# An antibody Fv against a DUF2846 protein

The surface this antibody covers is an acid-rich helix and its neighbouring loops on a DUF2846 domain-containing protein from Sphingomonadaceae. Every structure and outcome here is a computed prediction, with no binding measurement behind it.

Target sequence: MIRSVAAAALLIAVPVSAQDAVPTEAEGKIVIYRGGSVWGAGVACPVRYEGKEVVELGRGKFAEWSVAPGRYILTNKTASVEVNVAAGETRYVRCQIKTGFMSGRADLQIVDRASFEDVQGDLERKDIAAR

Starting Fv: VH: QVQLQQSGADLVRPGASVKLSCTASGFTSTSYYIHWVKQRPEQGLEWIGRIDLVDGSTKYAPKFQDKATLTADTSSNTAYLQLSSLTSEDTAVYYCGRRPRKGSWGQGTTLTVSS VL: DIVMTQSQKLMSTSVGDRVSITCKASQIVYNNLAWYQQKPGQSPKPLIYLASRRNTGVPDRFTGSGSGTDFTLTINNVQSDDLADYFCLQYLNNRLTFGAGTKLELK

Modelled complex:
């Protein structure tokens, strides 16, 4: 007869809201960066996922993108790169303006942590929306 | 290899302004950030700020926000540090540097403020 | 603003000793930490960058360690030529701050 209000109250009393705010699995991270080179000044580096812009990088910027573990194909106008991200893993992508074009061409490369760390101190963080 | 050549020593009176220069030679397509650092006699180093030689953007340490003005002339690859309202506290050696983590510094400019 | 603290202002040592100089950041700087050496009347000389990597020409008796906020420069087999002031430098986000320095002298 009574719905055991105590049982329902105990379920509600669990800090469900705090636990519901936590992702169901540990997030991964993709760090995307562009050096301070003047090469291709005025050429932006837009980075897209599934046709939507994640970030646009000017010279000397980096961004940190928190993502669910998975497979990500990142694109811009002329390049694509496949990034596989495990739970708790950080992957690194460099945007570089290629030589030989007047307007420049933004390239995307998977690089290691050491490559990013070598230049990180010269870069400024740009915020992006969490996925 | 980029080298940094700084302007010569200067002796100035309190209340004046001074403009120190730092010219980069050996142009490259890489980073163009020039940092400025102050070292008072028998003391450590203090960061003043940095300027981007490409777009003129600046950052300053809070202590120097109202004391220093960083400018640049991209056609000559020269950065300038202007110090205003000079006092004896401004007597120091001033260094400019690229990529200071790896130590690409100019030779330093000695500024003496004396009445 | 990130403050870099070197709690040891003066350290006395002997040739052949091992010396450790510490540096603490007020905020996480990851491995964006450099060590400099300066002798009287000279410009500062870079020793270590990225917390642990030696610059060109730096003897391997100089080692850097640590990450985040706590960093150490270790000098093994101290030579008389190693007597100098030693500064840490953080360079995160294209902003610099220096430690006040640690003077290394002979006993």
């Amino acid at each position: 007869m009574i719905r055991s209000v105590a049982a329902a109250a105990l379920l509600i009393a669990v800090p469900v809201s705090a636990q519901d705010a936590v992702p169901t699995e540990a997030e991964g991270k993709i760090v995307i960066y562009r050096g301070g080179s003047v090469w291709g000044a005025g050429v932006a580096c837009p980075v897209r996922y599934e046709g939507k812009e994640v970030v646009e990088l000017g010279r000397g910027k980096f961004a940190e993108w928190s993502v669910a573990p998975g497979r990500y194909i990142l694109t811009n106008k002329t390049a694509s790169v496949e990034v596989n991200v495990a739970a708790g893993e950080t992957r690194y992508v460099r945007c570089q303006i290629k030589t030989g074009f007047m307007s420049g061409r933004a390239d995307l490369q998977i690089v290691d942590r050491a490559s990013f760390e070598d230049v990180q101190g010269d870069l400024e963080r740009k915020d992006i929306a969490a996925r | 290899q980029v080298q940094l050549q700084q302007s010569g020593a200067d002796l100035v009176r309190p209340g004046a302004s001074v403009k120190l220069s730092c010219t980069a030679s050996g142009f490259t397509s890489t980073s163009y950030y020039i940092h400025w650092v102050k070292q008072r006699p028998e003391q450590g180093l203090e960061w003043i700020g940095r300027i981007d030689l490409v777009d003129g953007s600046t950052k300053y340490a809070p202590k120097f926000q109202d004391k220093a003005t960083l400018t640049a002339d991209t056609s000559s690859n020269t950065a300038y540090l202007q110090l205003s309202s000079l006092t004896s506290e401004d007597t120091a050696v001033y260094y400019c540097g690229r990529r200071p983590r790896k130590g690409s510094w100019g030779q330093g400019t000695t500024l003496t403020v004396s009445s | 603003d990130i403050v870099m603290t070197q709690s040891q202002k003066l350290m006395s040592t002997s040739v052949g000793d091992r010396v450790s100089i510490t540096c603490k950041a007020s905020q996480i700087v990851y491995n964006n930490l450099a060590w400099y050496q300066q002798k009287p009347g000279q410009s500062p000389k870079p020793l270590i960058y990225l917390a642990s990597r030696r610059n060109t020409g730096v003897p391997d008796r100089f080692t850097g360690s640590g990450s985040g906020t706590d960093f150490t420069l270790t000098i093994n087999n101290v030579q008389s030529d190693d007597l100098a002031d030693y500064f840490c430098l953080q360079y995160l986000n294209n902003r610099l701050t220096f430690g006040a320095g640690t003077k290394l002298e002979l006993k």

Numbering runs sequentially along each chain. Binder residues carry a VH or VL label, and all others belong to the target.

The helix presents Glu117, Asp118, Gly121 and Asp122 to the light chain and CDR-H3. CDR-H2 meets Val38, Arg59 and Glu124 in the loops. Each mutant is built on and compared with the current lead, initially the starting Fv.

## The helix and the Arg59 loop

If VL N32F is made, is binding predicted to suffer? Yes, it is. VL Asn32 in CDR-L1 hydrogen-bonds to the backbone of Gly121. Phenylalanine cannot make that bond, which may matter in this pose, but the mutant has no reliable placement to confirm it.

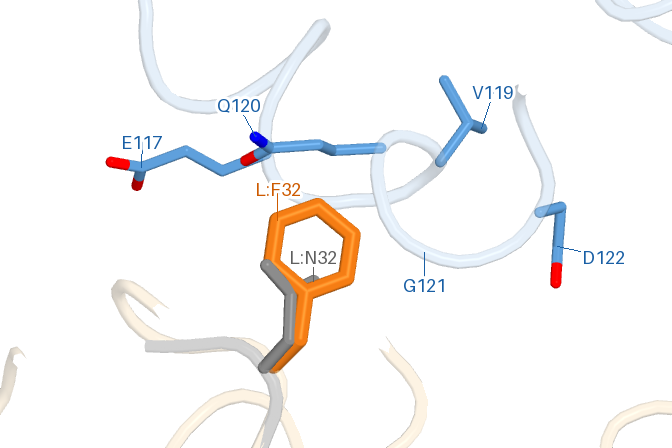
VL N32F is overlaid on the earlier pose near Glu117, Gln120 and Gly121, with the old side chain gray, the new one orange and target residues blue. Dashes in these pictures mark polar contacts in a single prediction; only those that persist from model to model count as bonds in the text.

Does VH D52G improve predicted binding? No, it is a step back. VH Asp52 in CDR-H2 forms a salt bridge with Arg59. Glycine removes the charge and loosens the backbone, and no dependable pose emerges.

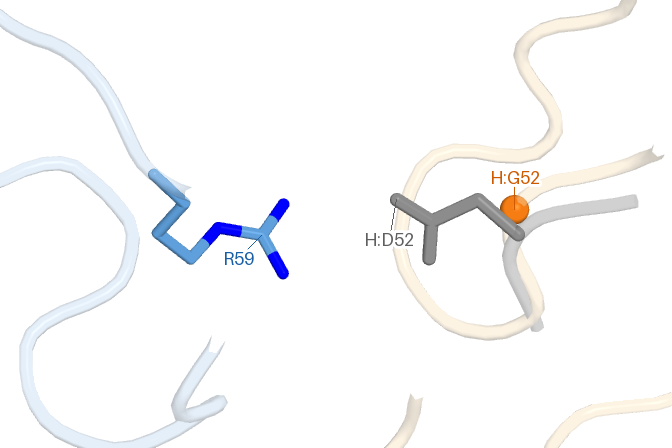
VH D52G is shown beside Arg59.

After VL Y49H, how well is the Fv expected to bind? Probably about as well as before. Neither tyrosine nor histidine at this framework position keeps steady contact with the target. Elsewhere, VH Ser31 engages Gly36 and VL Arg53 pairs with Asp118, while VL Asn94 loses its backbone hydrogen bond to Gly121. These changes may offset each other, and the mutation is not kept.

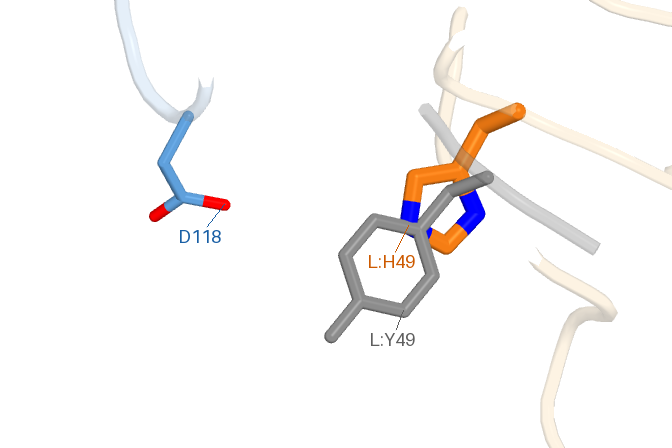
VL Y49H is shown with Asp118.

Does VH D52L retain, exceed or fall short of the current lead's predicted binding? It falls short. Leucine is close to aspartate in size but cannot pair with Arg59, and the pose is uncertain. Since glycine also does worse, this position probably needs the negative charge.

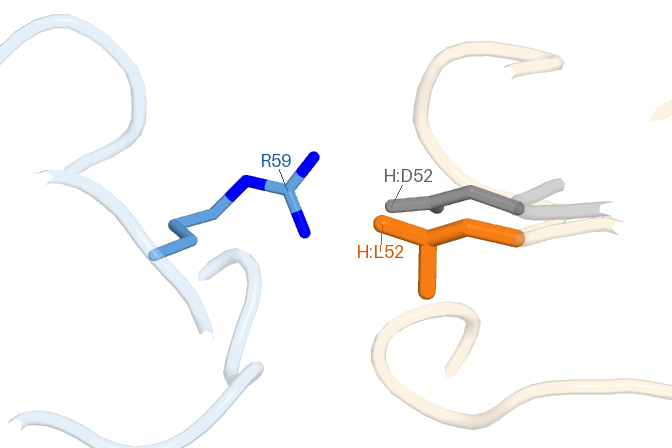
VH D52L is overlaid on the earlier pose next to Arg59.

## CDR-L3 and the end of the helix

Is predicted binding gained or reduced with VH S29M plus VL N93L? It is reduced. VH Ser29 only grazes Ser37 and Val38, while VL Asn93 lies lightly against Phe62, Gly121, Leu123 and Arg125. Both become larger and more hydrophobic, and the model finds no convincing pose. Such faint original contacts do not explain the loss or single out either mutation.

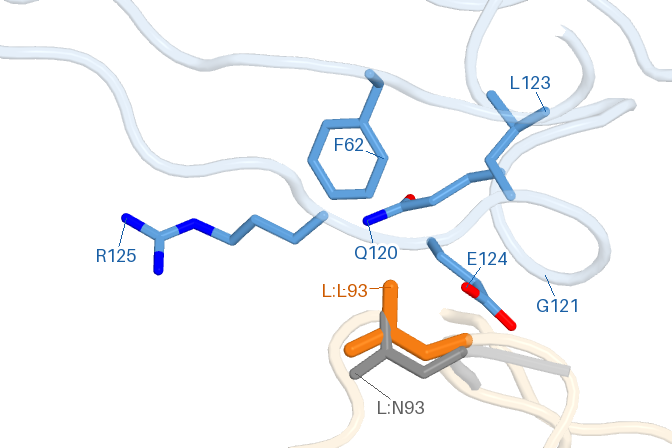
VL N93L is overlaid on the earlier pose near Phe62, Gly121, Leu123 and Arg125.

A quick check on VL N32T with VL N94L: predicted gain, loss or wash? A loss. Both asparagines hydrogen-bond to the Gly121 backbone, and VL Asn94 also rests against Asp122. Threonine has a shorter reach, and leucine brings a nonpolar group next to an acid. Either could be responsible, and the mutant cannot be placed reliably.

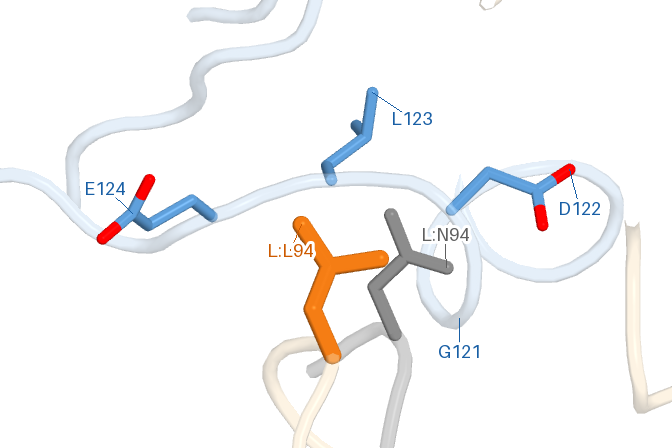
VL N94L is shown with Gly121, Asp122, Leu123 and Glu124.

If VH V54Y and VL N94D are made together, is binding expected to suffer? Yes. VH Val54 fits against Val38 and Arg59, where tyrosine may be too bulky. Aspartate at VL 94 could in principle keep the backbone bond to Gly121, but it may repel Asp122 and Glu124. With two mutations and no settled pose, the cause stays open.

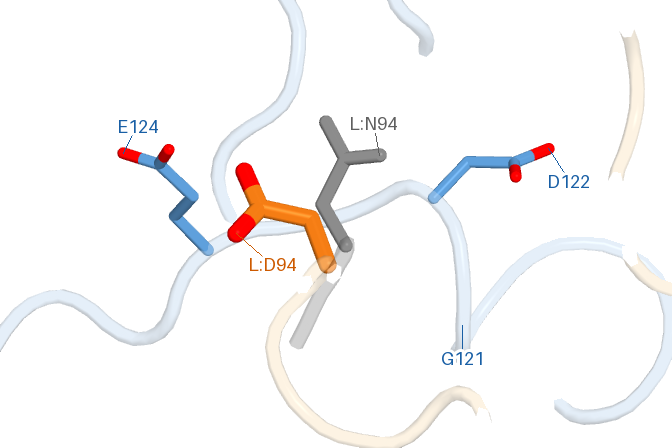
VL N94D is overlaid on the earlier pose beside Gly121, Asp122 and Glu124.

## CDR-H1 and CDR-H3 around Asp122

Does VH Y33I represent an improvement in predicted binding? Yes, and it is carried forward into the current lead. VH Tyr33 only brushes Gly60 and Asp122, and isoleucine just reaches Glu124, so the benefit is probably indirect.

VL Asn94 now packs against Glu124 and hydrogen-bonds to it, and VL Arg53 pairs with Asp118. In exchange, VH Arg101 loses its salt bridge to Asp118, VH Val54 leaves Val38, and VL Leu50 leaves Glu117. Removing the ring may let the surrounding loops settle more comfortably.

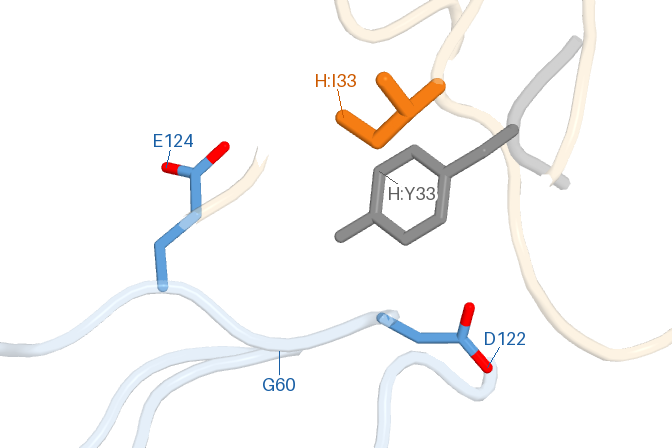
VH Y33I is shown with Gly60, Asp122 and Glu124.

After VH P100S and VH K102H, how well is the Fv expected to bind? Probably far better than before, and both mutations join the current lead. Neither original CDR-H3 residue holds a steady contact. VH Ser100 now hydrogen-bonds to Asp122 through its backbone, while VH His102 only skims Glu117 and Asp118.

The whole pose shifts. VH Thr30 meets Val119, and VH Tyr32 packs against Gly36 and makes a backbone hydrogen bond to Asp122. VH Ser29 and VH Tyr32 let go of Val38, and VH Arg99 gives up a salt bridge to Asp122.

Proline lacks a backbone NH, so serine plausibly supplies a donor for the Asp122 carboxylate and frees the loop to move. Neither mutation is tested alone, however, so the credit belongs to the pair.

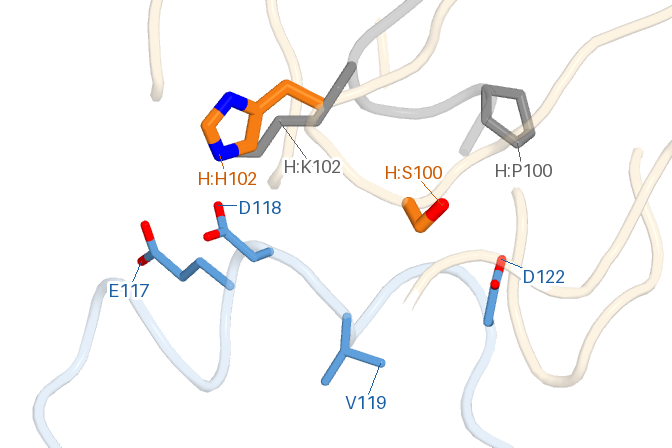
VH P100S and VH K102H are shown near Glu117, Asp118, Val119 and Asp122, with the old binder overlaid on the new pose.

Does VH I33A match, exceed or fall short of the current lead in predicted binding? It falls far short. In the shifted pose, VH Ile33 packs against Asp122 and hydrogen-bonds to it through the backbone. Alanine keeps the backbone but loses most of the packing surface, and no trustworthy pose results. Taken with the tyrosine result, this suggests that a medium-sized side chain fits best.

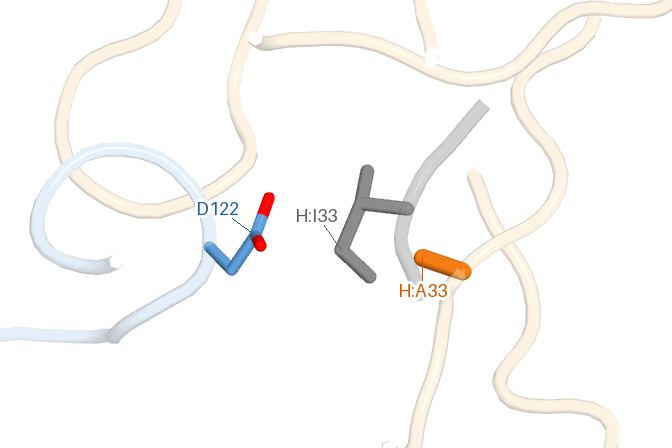
VH I33A is shown beside Asp122.

Is modelled binding gained or reduced with VH Y32P and VL N32F? It is greatly reduced. VH Tyr32 packs against Gly36 and Asp122, and hydrogen-bonds to the latter through both backbone and side chain. Proline, with no ring hydroxyl or backbone NH, makes only glancing contact with Gly36, Arg59 and Asp122. At VL 32, phenylalanine trades a hydrogen bond to Gln120 for packing against Phe62 and Gln120.

VH Ser31 gains a bond to Asp122, but VH Thr30 loses Val119, and the backbone bonds from VH Ser100 to Asp122 and VH Arg101 to Asp118 disappear. Proline is the likelier cause on chemical grounds, though this pairing cannot prove it.

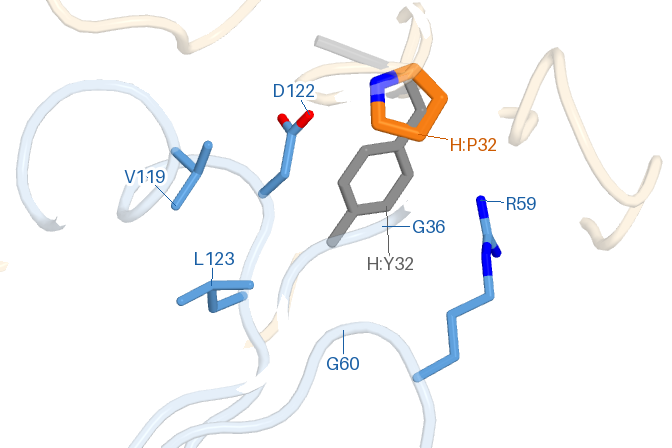
VH Y32P is shown with Gly36, Arg59, Val119 and Asp122.

## Both sides of Gly121

What does the model make of VL Y91F: gain, loss or wash? A loss. Both rings pack against Gly121 from CDR-L3, so the local contact does not explain it. VL Asn31 takes over a hydrogen bond to Gln120 from VL Asn32, while VH Ile33 and VH Ser100 lose their backbone bonds to Asp122. The tyrosine hydroxyl may help position the neighbouring loops.

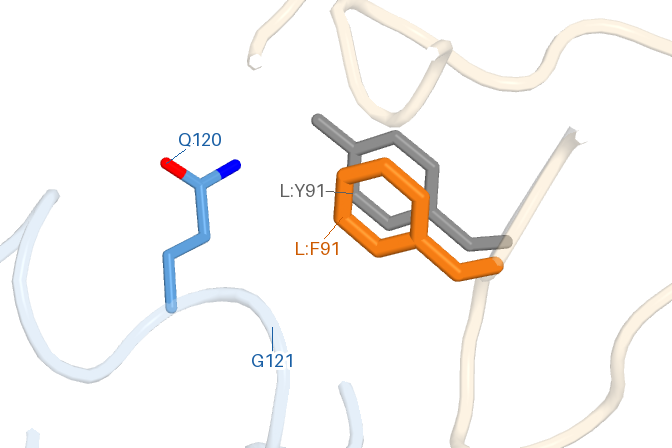
VL Y91F is shown beside Gln120 and Gly121.

If VH S31R is made, is binding predicted to suffer? Yes, severely. VH Ser31 in CDR-H1 lightly touches Asp122. Arginine looks like a natural partner for this acidic patch, yet it merely brushes Asp118 and Asp122 and forms no salt bridge. VH Ile33 and VH Ser100 lose their backbone bonds to Asp122, as does VH Arg101 to Asp118. The long side chain may disturb the close approach of the loops.

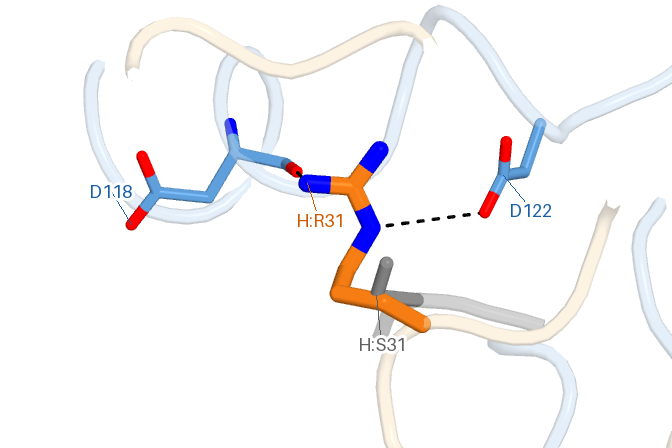
VH S31R is shown with Asp118 and Asp122.

Does VH R99I with VL N32F improve predicted binding? No, it is about the same, and the current lead stays. Isoleucine packs against Gly121 as VH Arg99 does, and VL Phe32 exchanges the Gln120 hydrogen bond for packing against Phe62.

The backbone bonds of VH Ile33, VH Ser100 and VH Arg101 vanish here too, so their loss alone does not dictate the outcome. New contacts with Glu117, from VH Arg101 and VL Tyr49, may compensate. The effect of VL N32F therefore seems to depend on the pose and its accompanying mutations.

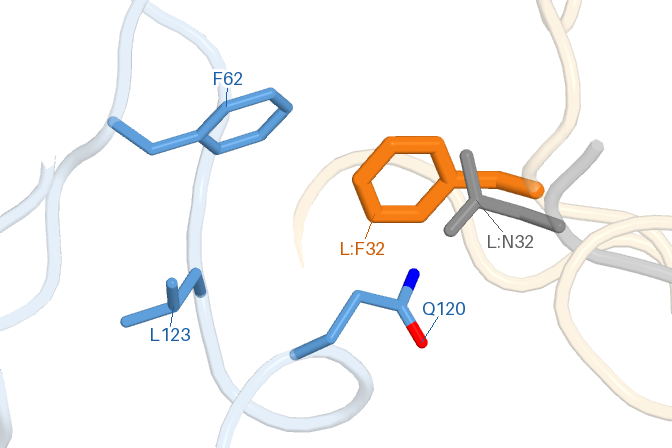
VL N32F is shown with Phe62, Gln120 and Leu123.

## The resulting interface

The best design overall carries VH Y33I, VH P100S and VH K102H, with VL unchanged. It is predicted to bind far better than the starting Fv, although confidence in its modelled interface is only moderate.

Final Fv: VH: QVQLQQSGADLVRPGASVKLSCTASGFTSTSYIIHWVKQRPEQGLEWIGRIDLVDGSTKYAPKFQDKATLTADTSSNTAYLQLSSLTSEDTAVYYCGRRSRHGSWGQGTTLTVSS VL: DIVMTQSQKLMSTSVGDRVSITCKASQIVYNNLAWYQQKPGQSPKPLIYLASRRNTGVPDRFTGSGSGTDFTLTINNVQSDDLADYFCLQYLNNRLTFGAGTKLELK

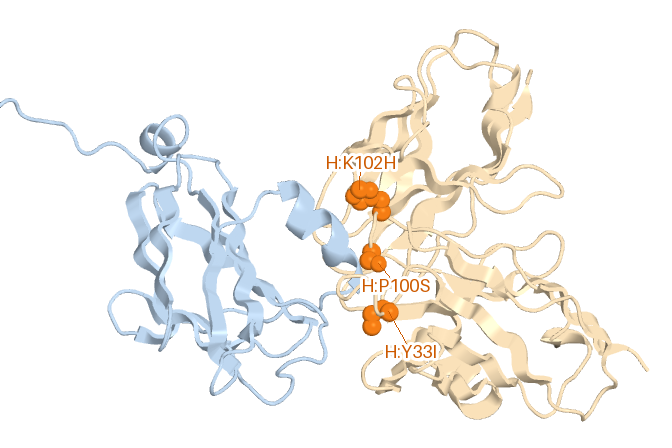
The final complex shows the target in pale blue, the binder in pale orange and the side chains changed from the start as orange spheres.

## What this target wants from a binder

The predictions favor a close fit around Asp122, with backbone hydrogen bonds from VH 32, 33 and 100. That fit comes with tyrosine at VH 32, a medium-sized branched side chain at VH 33 and a small residue at VH 31. Serine at VH 100 and histidine at VH 102 are favored as a pair.

Around this center, the models favor complementary charges. VH Asp52 and VH Asp55 face Arg59, VH Arg50 and VH Lys59 face Glu124, and VL Arg53 faces Glu117. Of these, only VH Asp52 is tested by mutation. In CDR-L3, tyrosine is preferred at VL 91, while VL Asn93 and VL Asn94 offer polar groups to the target's backbone.

The predictions argue against removing the charge at VH 52, shrinking VH 33 to alanine, dropping the VL Tyr91 hydroxyl or putting arginine at VH 31. On weaker evidence from paired mutations, they also discourage proline at VH 32 and leucine or aspartate at VL 94.